User: The target is a bacterial dinitrogenase iron-molybdenum cofactor biosynthesis protein, and the binder is an antibody Fv.

Target: MSRKILIPLFGNEVAPRFDLATDVMLVLVTSKPDKPACWESRIVVLPGPSADELCRLILNEDVQTVVCAGIEDEYFQFLTWKGVTVVDEVMGPVDRVVTALANDALDRGTDFYGPSNVL

Starting design: VH: QVQLVESGPEMRKPGESLKISCKTSGYTFGDANIAWVRQLPGKGLQWMGIINQDNGDTRYHPSVQGHVTMSTDSSLTTAYLQWSSLKASDTGIYYCARQEIGPGKPPVFDSWGQGTLVTVSS VL: DIQLTQSPDSLAVSLGERATINCKSSQSLYHSLIGKQTLAWYQHKSGQPPKLLFFWASTRASGVSDRFSGSGSGTDFTLTIDNLQAEDVALYYCQHLSNRRTNFGQGTKLEIK

Computed backbone of the complex, before any changes:
């Protein structure tokens, strides 16, 4: 089973705001019953910050899940109306996020900088 | 056919805990959200929050954030609403309602439970 | 948050006549990306759960009599009940449609005159 996920970026972290990201990670996660999930990713760079262009990219790439931190209600409602799952209020280094996704262990509101997740 | 059956009436004192249930049937459990909507005495319908039946993602109205907990059990096809410490002001009727998820699905509450009366008094 | 204000709070209408219930939102309910008016109407009869009447402002839900109609756009919406019947006695609510946060209007009580 595989799924396509999009993560707006700010440097090596989940972007604080969906509408301001210019770098975006597209992640393909593949999971099998008796094996650890594996993944591959690529970076797409937008010409500038645009929530409309980001939503267009999400739809054109057939993304099933968006993982982000802050997102405006307008875009949340649009994406969910299009059948895209939005996992918001996720904060932290993108490598931690991808690791959690690969283990099917990422929930809304995960803060990898919170007290329970500090090194 | 979609059906939501809520647990029966409850009587409690302030400070006591309570967990009420909403048993679902007639659809795939993970294909919807369950909303909780209450009607306090002399008031209209108030949305309390919503829980995604697939992944358990929750969103609470600010007036009940930290006061109630929503949860689901997919093996029992049941959603729950619970209080760790009830207040007299929690007295009212509590409905569960289904909101179907999917492309082009309007975010309506198209199926409702019959309501659970919760009475909290000394 | 979007606030919804219904008017009147209550009304009494003679059998066979027309009832009109208004809903006004604090901001436009038109969603430009979806292209829909994000408003629904519900009927709530005593001793029964609420029942969906309309969504997207004017789209009739299954099983709703054609005596009912929904209309409006932007901030102003109307539920109309033609040829009023005794079974139409209920509370009526408008709602802002959302997968995230939503609100109901305060309700309008409809009675037979």
């Amino acid at each position: 089973m595989s799924r396509k996920i999009l993560i707006p970026l700010f440097g090596n972290e989940v972007a604080p705001r969906f509408d301001l990201a210019t770098d975006v990670m597209l992640v393909l996660v593949t999971s099998k019953p008796d094996k650890p999930a594996c993944w591959e990713s690529r970076i797409v760079v937008l010409p500038g910050p645009s929530a409309d262009e980001l939503c267009r990219l999400i739809l054109n790439e057939d993304v099933q899940t968006v993982v982000c931190a802050g997102i405006e209600d307008e875009y949340f409602q649009f994406l969910t109306w299009k059948g895209v799952t939005v996992v918001d209020e996720v904060m932290g280094p993108v490598d931690r996020v991808v690791t959690a996704l690969a283990n099917d262990a990422l929930d809304r509101g995960t803060d990898f900088y919170g007290p329970s997740n500090v090194l | 056919q979609v059906q939501l059956v809520e647990s029966g009436p409850e009587m409690r004192k302030p400070g006591e805990s309570l967990k009420i249930s909403c048993k679902t049937s007639g659809y795939t459990f993970g294909d919807a959200n369950i909303a909780w909507v209450r009607q306090l005495p002399g008031k209209g319908l108030q949305w309390m929050g919503i829980i995604n039946q697939d992944n358990g993602d929750t969103r609470y109205h600010p007036s009940v954030q930290g006061h109630v907990t929503m949860s689901t059990d997919s093996s029992l096809t049941t959603a729950y609403l619970q209080w760790s410490s009830l207040k007299a002001s929690d007295t009212g009727i509590y409905y569960c309602a289904r909101q179907e998820i999917g492309p082009g699905k309007p975010p309506v509450f198209d199926s409702w439970g019959q309501g659970t009366l919760v009475t909290v008094s000394s | 948050d979007i606030q919804l204000t219904q008017s009147p709070d209550s009304l009494a209408v003679s059998l066979g006549e027309r009832a009109t219930i208004n809903c006004k939102s604090s901001q436009s309910l038109y969603h430009s990306l979806i292209g829909k008016q994000t408003l629904a109407w519900y009927q709530h009869k005593s001793g029964q759960p609420p029942k969906l009447l309309f969504f997207w402002a004017s789209t009739r839900a299954s099983g709703v009599s054609d005596r009912f109609s929904g209309s409006g756009s932007g901030t102003d919406f109307t539920l109309t009940i033609d040829n009023l019947q005794a079974e139409d006695v209920a509370l009526y609510y408008c709602q802002h449609l959302s997968n995230r946060r939503t609100n109901f209007g305060q309700g309008t009580k409809l009675e037979i005159k």

How does the antibody sit?

Model: It lies along the target's helix from Asp73 to Lys82. All the structures and binding outcomes here come from computation, and none is a measurement. HC and LC mark the antibody's heavy and light chains, each numbered sequentially; unmarked residues are the target's.

In CDR-L1, LC His31, Leu33 and Ile34 together cover Glu74, Tyr75, Gln77, Phe78 and Trp81, and LC Trp56 also meets Trp81. CDR-L3 reaches Thr80, Phe76, Asp73 and Asp88. CDR-H3 sits at the end of the helix, while CDR-H2 engages Phe76, Asp88 and Arg108.

User: What happens with LC Ile34 to Leu?

Model: The modelled interface deteriorates. Ile packs against Gln77, Phe78 and Trp81, whereas Leu keeps only the two aromatics, and LC Asn99 stops packing on Thr80. Both side chains are hydrophobic, so the different branching is the likely cause. The starting design remains the running best.

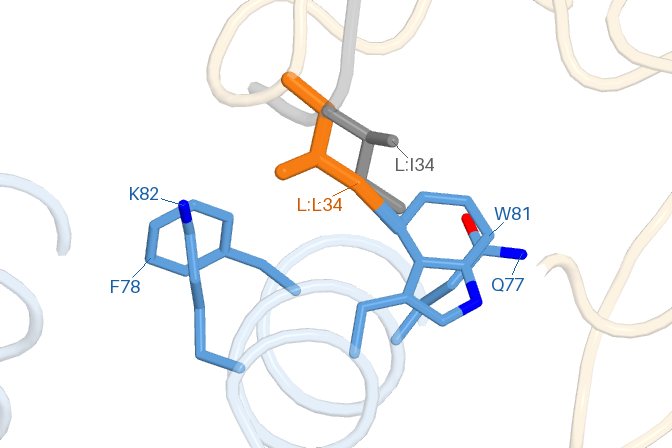
LC Ile34 to Leu near Gln77, Phe78, Trp81 and Lys82, with the old side chain gray, the new one orange and target residues blue. These views use one predicted model apiece and draw its polar contacts as dashes; the text counts only contacts that most of the models share.

User: And HC Pro103 to Glu?

Model: This change is predicted to be helpful, and it joins the running best. Pro rests against Lys82 and Gly83; Glu touches only Lys82. An acid beside a lysine is plausibly favorable, but no salt bridge appears at this step, so the contacts don't fully explain the gain.

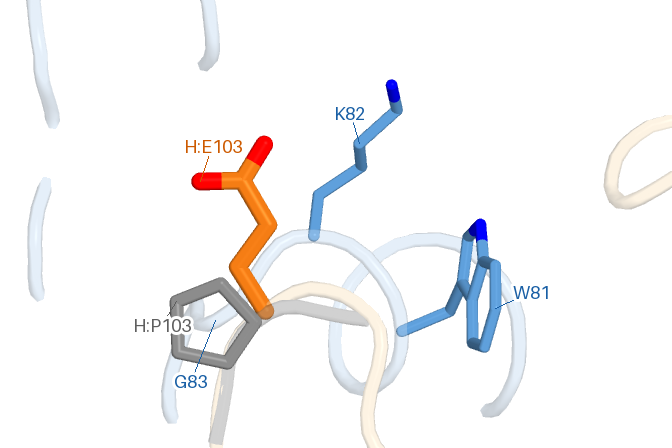
HC Pro103 to Glu, with Trp81, Lys82 and Gly83.

User: What about LC Asn99 to Tyr?

Model: The modelled interface improves, and Tyr is carried forward. Asn packs only on Thr80 by this point, while Tyr spans Gln77, Thr80 and Trp81 and makes a backbone hydrogen bond to Gln77. The broad ring probably covers this face of the helix better.

Elsewhere, HC Glu103 forms a salt bridge with Lys82, and Gln77 gains packing from LC Ile34 and a hydrogen bond from LC Ser98. LC Arg100 gives up a hydrogen bond to the Ile71 backbone.

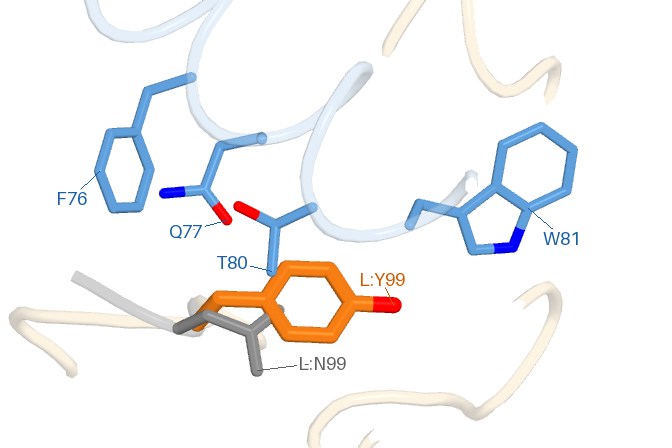
LC Asn99 to Tyr, with Phe76, Gln77, Thr80 and Trp81.

User: Suppose that position goes on from LC Tyr99 to Gln?

Model: That is expected to hurt badly, so Tyr stays. Gln still packs on Gln77 and Thr80 but loses Trp81 and the backbone hydrogen bond. The HC Glu103 salt bridge and a hydrogen bond from LC Ser32 to Glu74 also go, and HC Asp57 comes near the like-charged Asp88. Other LC residues pick up contacts with Gln77 without making up the loss. Neither amide reaches Trp81, which suggests that the ring's reach matters.

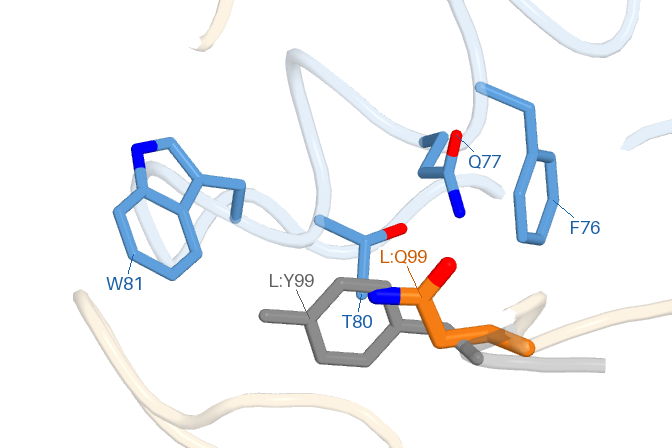
LC Tyr99 to Gln, with Phe76, Gln77, Thr80 and Trp81.

User: How does HC Gly104 to Asn fare?

Model: It is predicted to be harmless, with no clear gain, and Gly is kept. Both residues make the same backbone-to-backbone hydrogen bond with Trp81. Asn adds some packing there, but the main chain seems to be what counts.

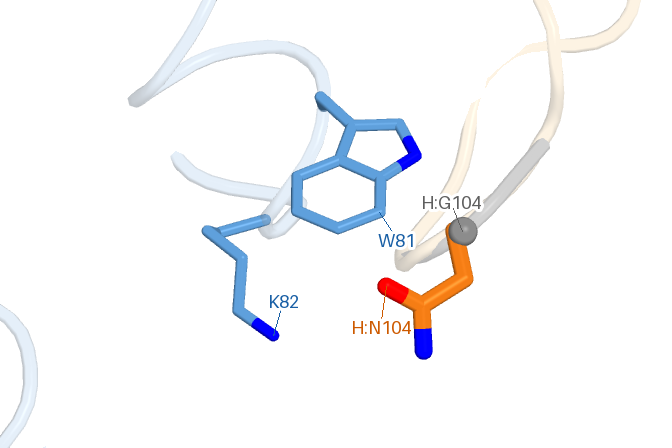
HC Gly104 to Asn, with Trp81 and Lys82.

User: What does LC Arg100 to Pro do?

Model: The modelled interface deteriorates sharply, and the running best stands. Arg forms salt bridges with Asp73 and Asp88 and packs on Phe76. With Pro, no reliable binding arrangement emerges, so there are no new contacts to compare. Pro cannot donate hydrogen bonds and it constrains the backbone; either could be responsible.

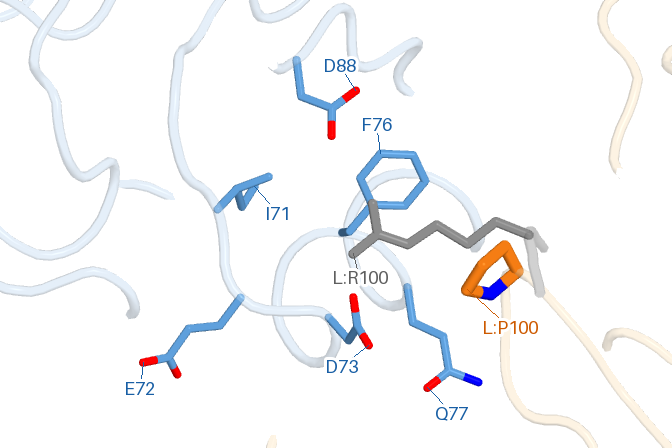
LC Arg100 to Pro, with nearby residues including Asp73, Phe76 and Asp88.

User: And HC Asn55 to Ser?

Model: The modelled interface is essentially unchanged, and Asn stays. It only grazes Thr85, and the shorter Ser has no lasting contact with the target, so there appears to be little to lose.

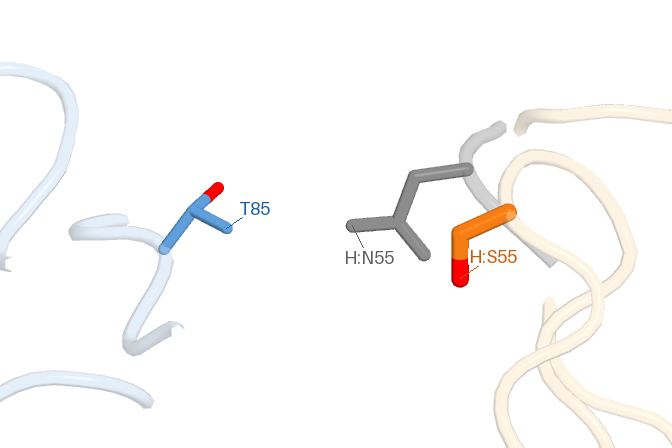
HC Asn55 to Ser, with Thr85.

User: What comes of LC Ser32 to Asp?

Model: This is predicted to be harmless, though it isn't adopted. Ser hydrogen-bonds to Glu74, and Asp replaces that bond with a negative charge near another. One might expect a penalty, so the contacts don't account for the result.

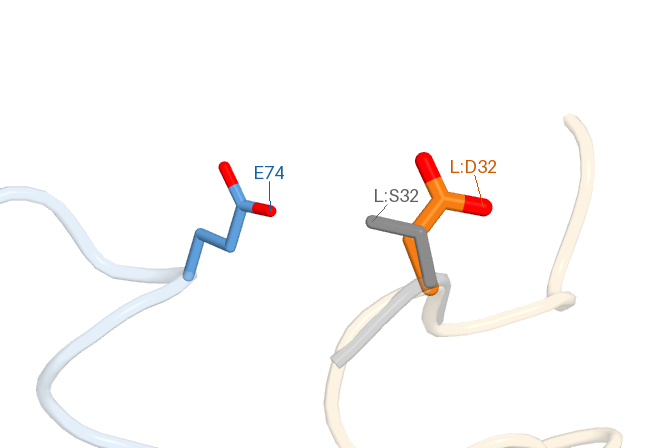
LC Ser32 to Asp, with Glu74.

User: Next door, what about LC Leu33 to Asn?

Model: The change is predicted to be very harmful, and Leu remains. Leu packs against Glu74, Tyr75 and Phe78, while Asn retains only Phe78. LC His31 loses its hydrogen bond to the Glu74 backbone, though it gains packing on Gln77, and LC Arg100 regains its bond to Ile71. A polar amide is probably a poor substitute for a hydrocarbon beside these aromatic rings.

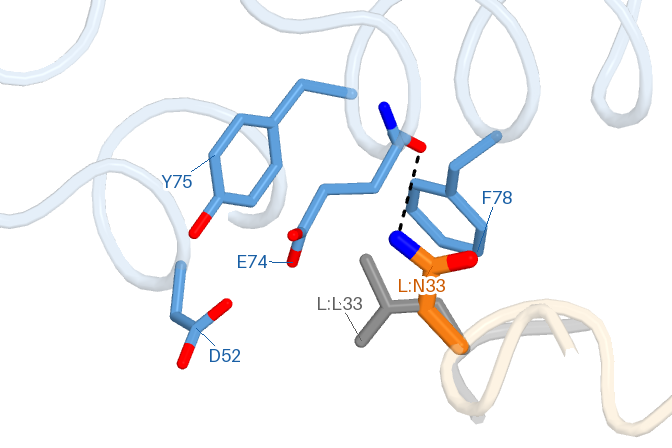
LC Leu33 to Asn, with Asp52, Glu74, Tyr75 and Phe78.

User: Does HC Thr58 to Ile matter?

Model: It is expected neither to help nor to hurt, so Thr is retained. Both make a backbone hydrogen bond to Arg108, a contact that apparently survives a change of side chain.

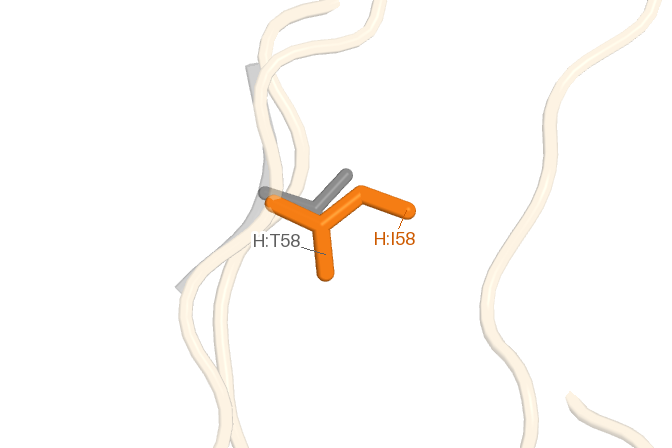
HC Thr58 to Ile, with no target residue close enough to draw.

User: How about HC Gly102 to Asp?

Model: The modelled interface holds steady, and Gly stays. Gly brushes Thr80, Trp81 and Gly83, and Asp brushes only Trp81. The added charge finds no partner.

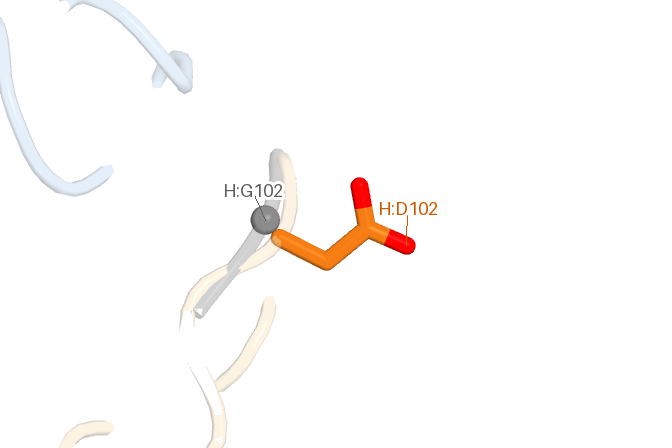
HC Gly102 to Asp, with no target residue near enough to show.

User: What does LC Ile34 to Leu do now that HC Glu103 and LC Tyr99 are in place?

Model: Again it is expected to hurt, and Ile is kept. Leu holds Phe78 and Trp81 but lets go of Gln77. LC His31 now packs on Gln77, while HC Glu103 loses its salt bridge. The same loss at position 34 in two backgrounds supports the idea that Ile's shape fits better.

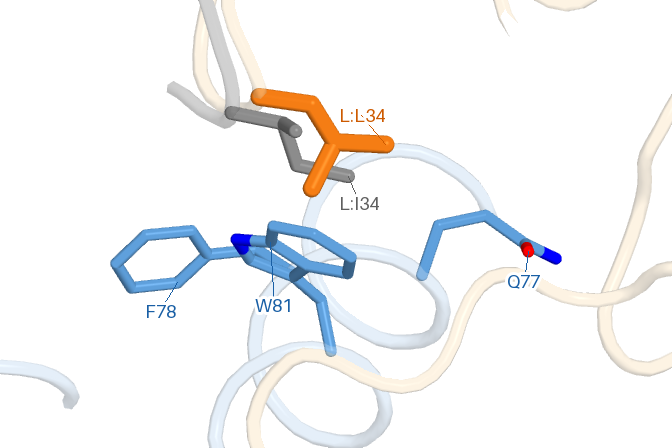
LC Ile34 to Leu, with Gln77, Phe78 and Trp81.

User: And LC Leu33 to Glu?

Model: The modelled interface deteriorates, leaving the running best as it is. Of Leu's three packing partners only Phe78 remains, the new charge sits near the acidic Asp52 and Glu74, and LC Ser32 loses its bond to Glu74. Repulsion may contribute, but neutral Asn fares even worse, so lost hydrophobic packing is the likelier shared cause.

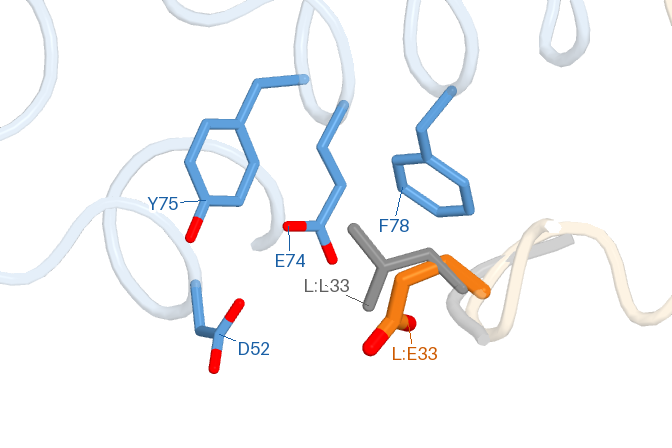
LC Leu33 to Glu, with Asp52, Glu74, Tyr75 and Phe78.

User: What happens with LC Arg100 to His?

Model: The swap is predicted to be harmless, but with no advantage Arg stays. His trades both salt bridges for hydrogen bonds to Asp73 and Gln77 and still packs on Phe76. The salt bridges therefore seem replaceable, and Pro's result probably reflects more than lost charge.

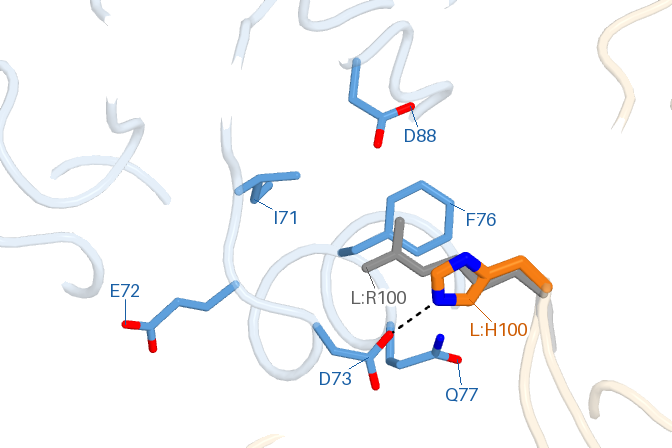
LC Arg100 to His, with nearby residues including Asp73, Phe76, Gln77 and Asp88.

User: And HC Gly102 to Gln?

Model: The modelled interface is about the same, so Gly remains. Its faint contacts with Thr80, Trp81 and Gly83 give way to no consistent contact at all. As with Asp, a side chain here seems to find nothing useful.

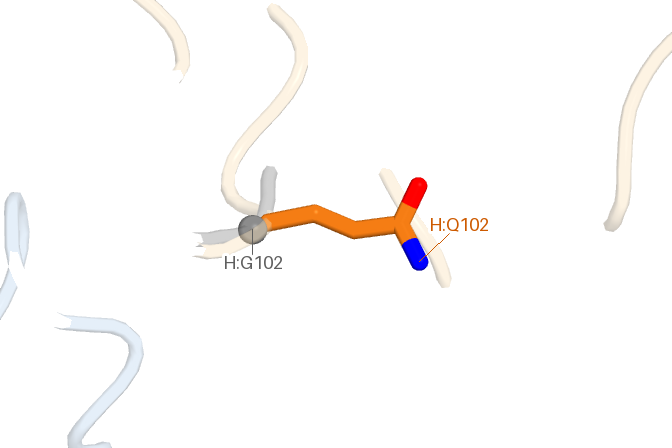
HC Gly102 to Gln, with no target residue within drawing range.

User: Which design is best overall, and what does this target want?

Model: The best carries HC Pro103 to Glu and LC Asn99 to Tyr. It is predicted to bind far better than the start, with a confidently modelled interface.

Final design: VH: QVQLVESGPEMRKPGESLKISCKTSGYTFGDANIAWVRQLPGKGLQWMGIINQDNGDTRYHPSVQGHVTMSTDSSLTTAYLQWSSLKASDTGIYYCARQEIGEGKPPVFDSWGQGTLVTVSS VL: DIQLTQSPDSLAVSLGERATINCKSSQSLYHSLIGKQTLAWYQHKSGQPPKLLFFWASTRASGVSDRFSGSGSGTDFTLTIDNLQAEDVALYYCQHLSYRRTNFGQGTKLEIK

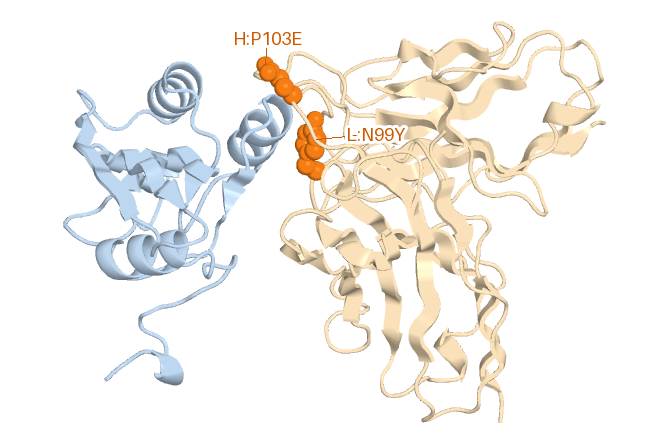
The final complex, with the target pale blue, the binder pale orange and side chains that differ from the start as orange spheres.

The predictions favor close packing along the target's helix: Leu at LC 33 against Tyr75 and Phe78, Ile at LC 34 against Gln77, Phe78 and Trp81, and the Tyr ring at LC 99 reaching Trp81. They favor Glu at HC 103 beside Lys82, and at LC 100 a residue such as Arg or His that can pack on Phe76 and bond to Asp73.

HC Asp57 and Arg59 keep salt bridges to Arg108 and Asp88, though neither is tested. HC 58 and 104 bond through their backbones and tolerate the swaps tried, as do HC 55, HC 102 and LC 32. The predictions argue against polar or acidic residues at LC 33, Leu at LC 34, amides in place of the ring at LC 99, and Pro at LC 100.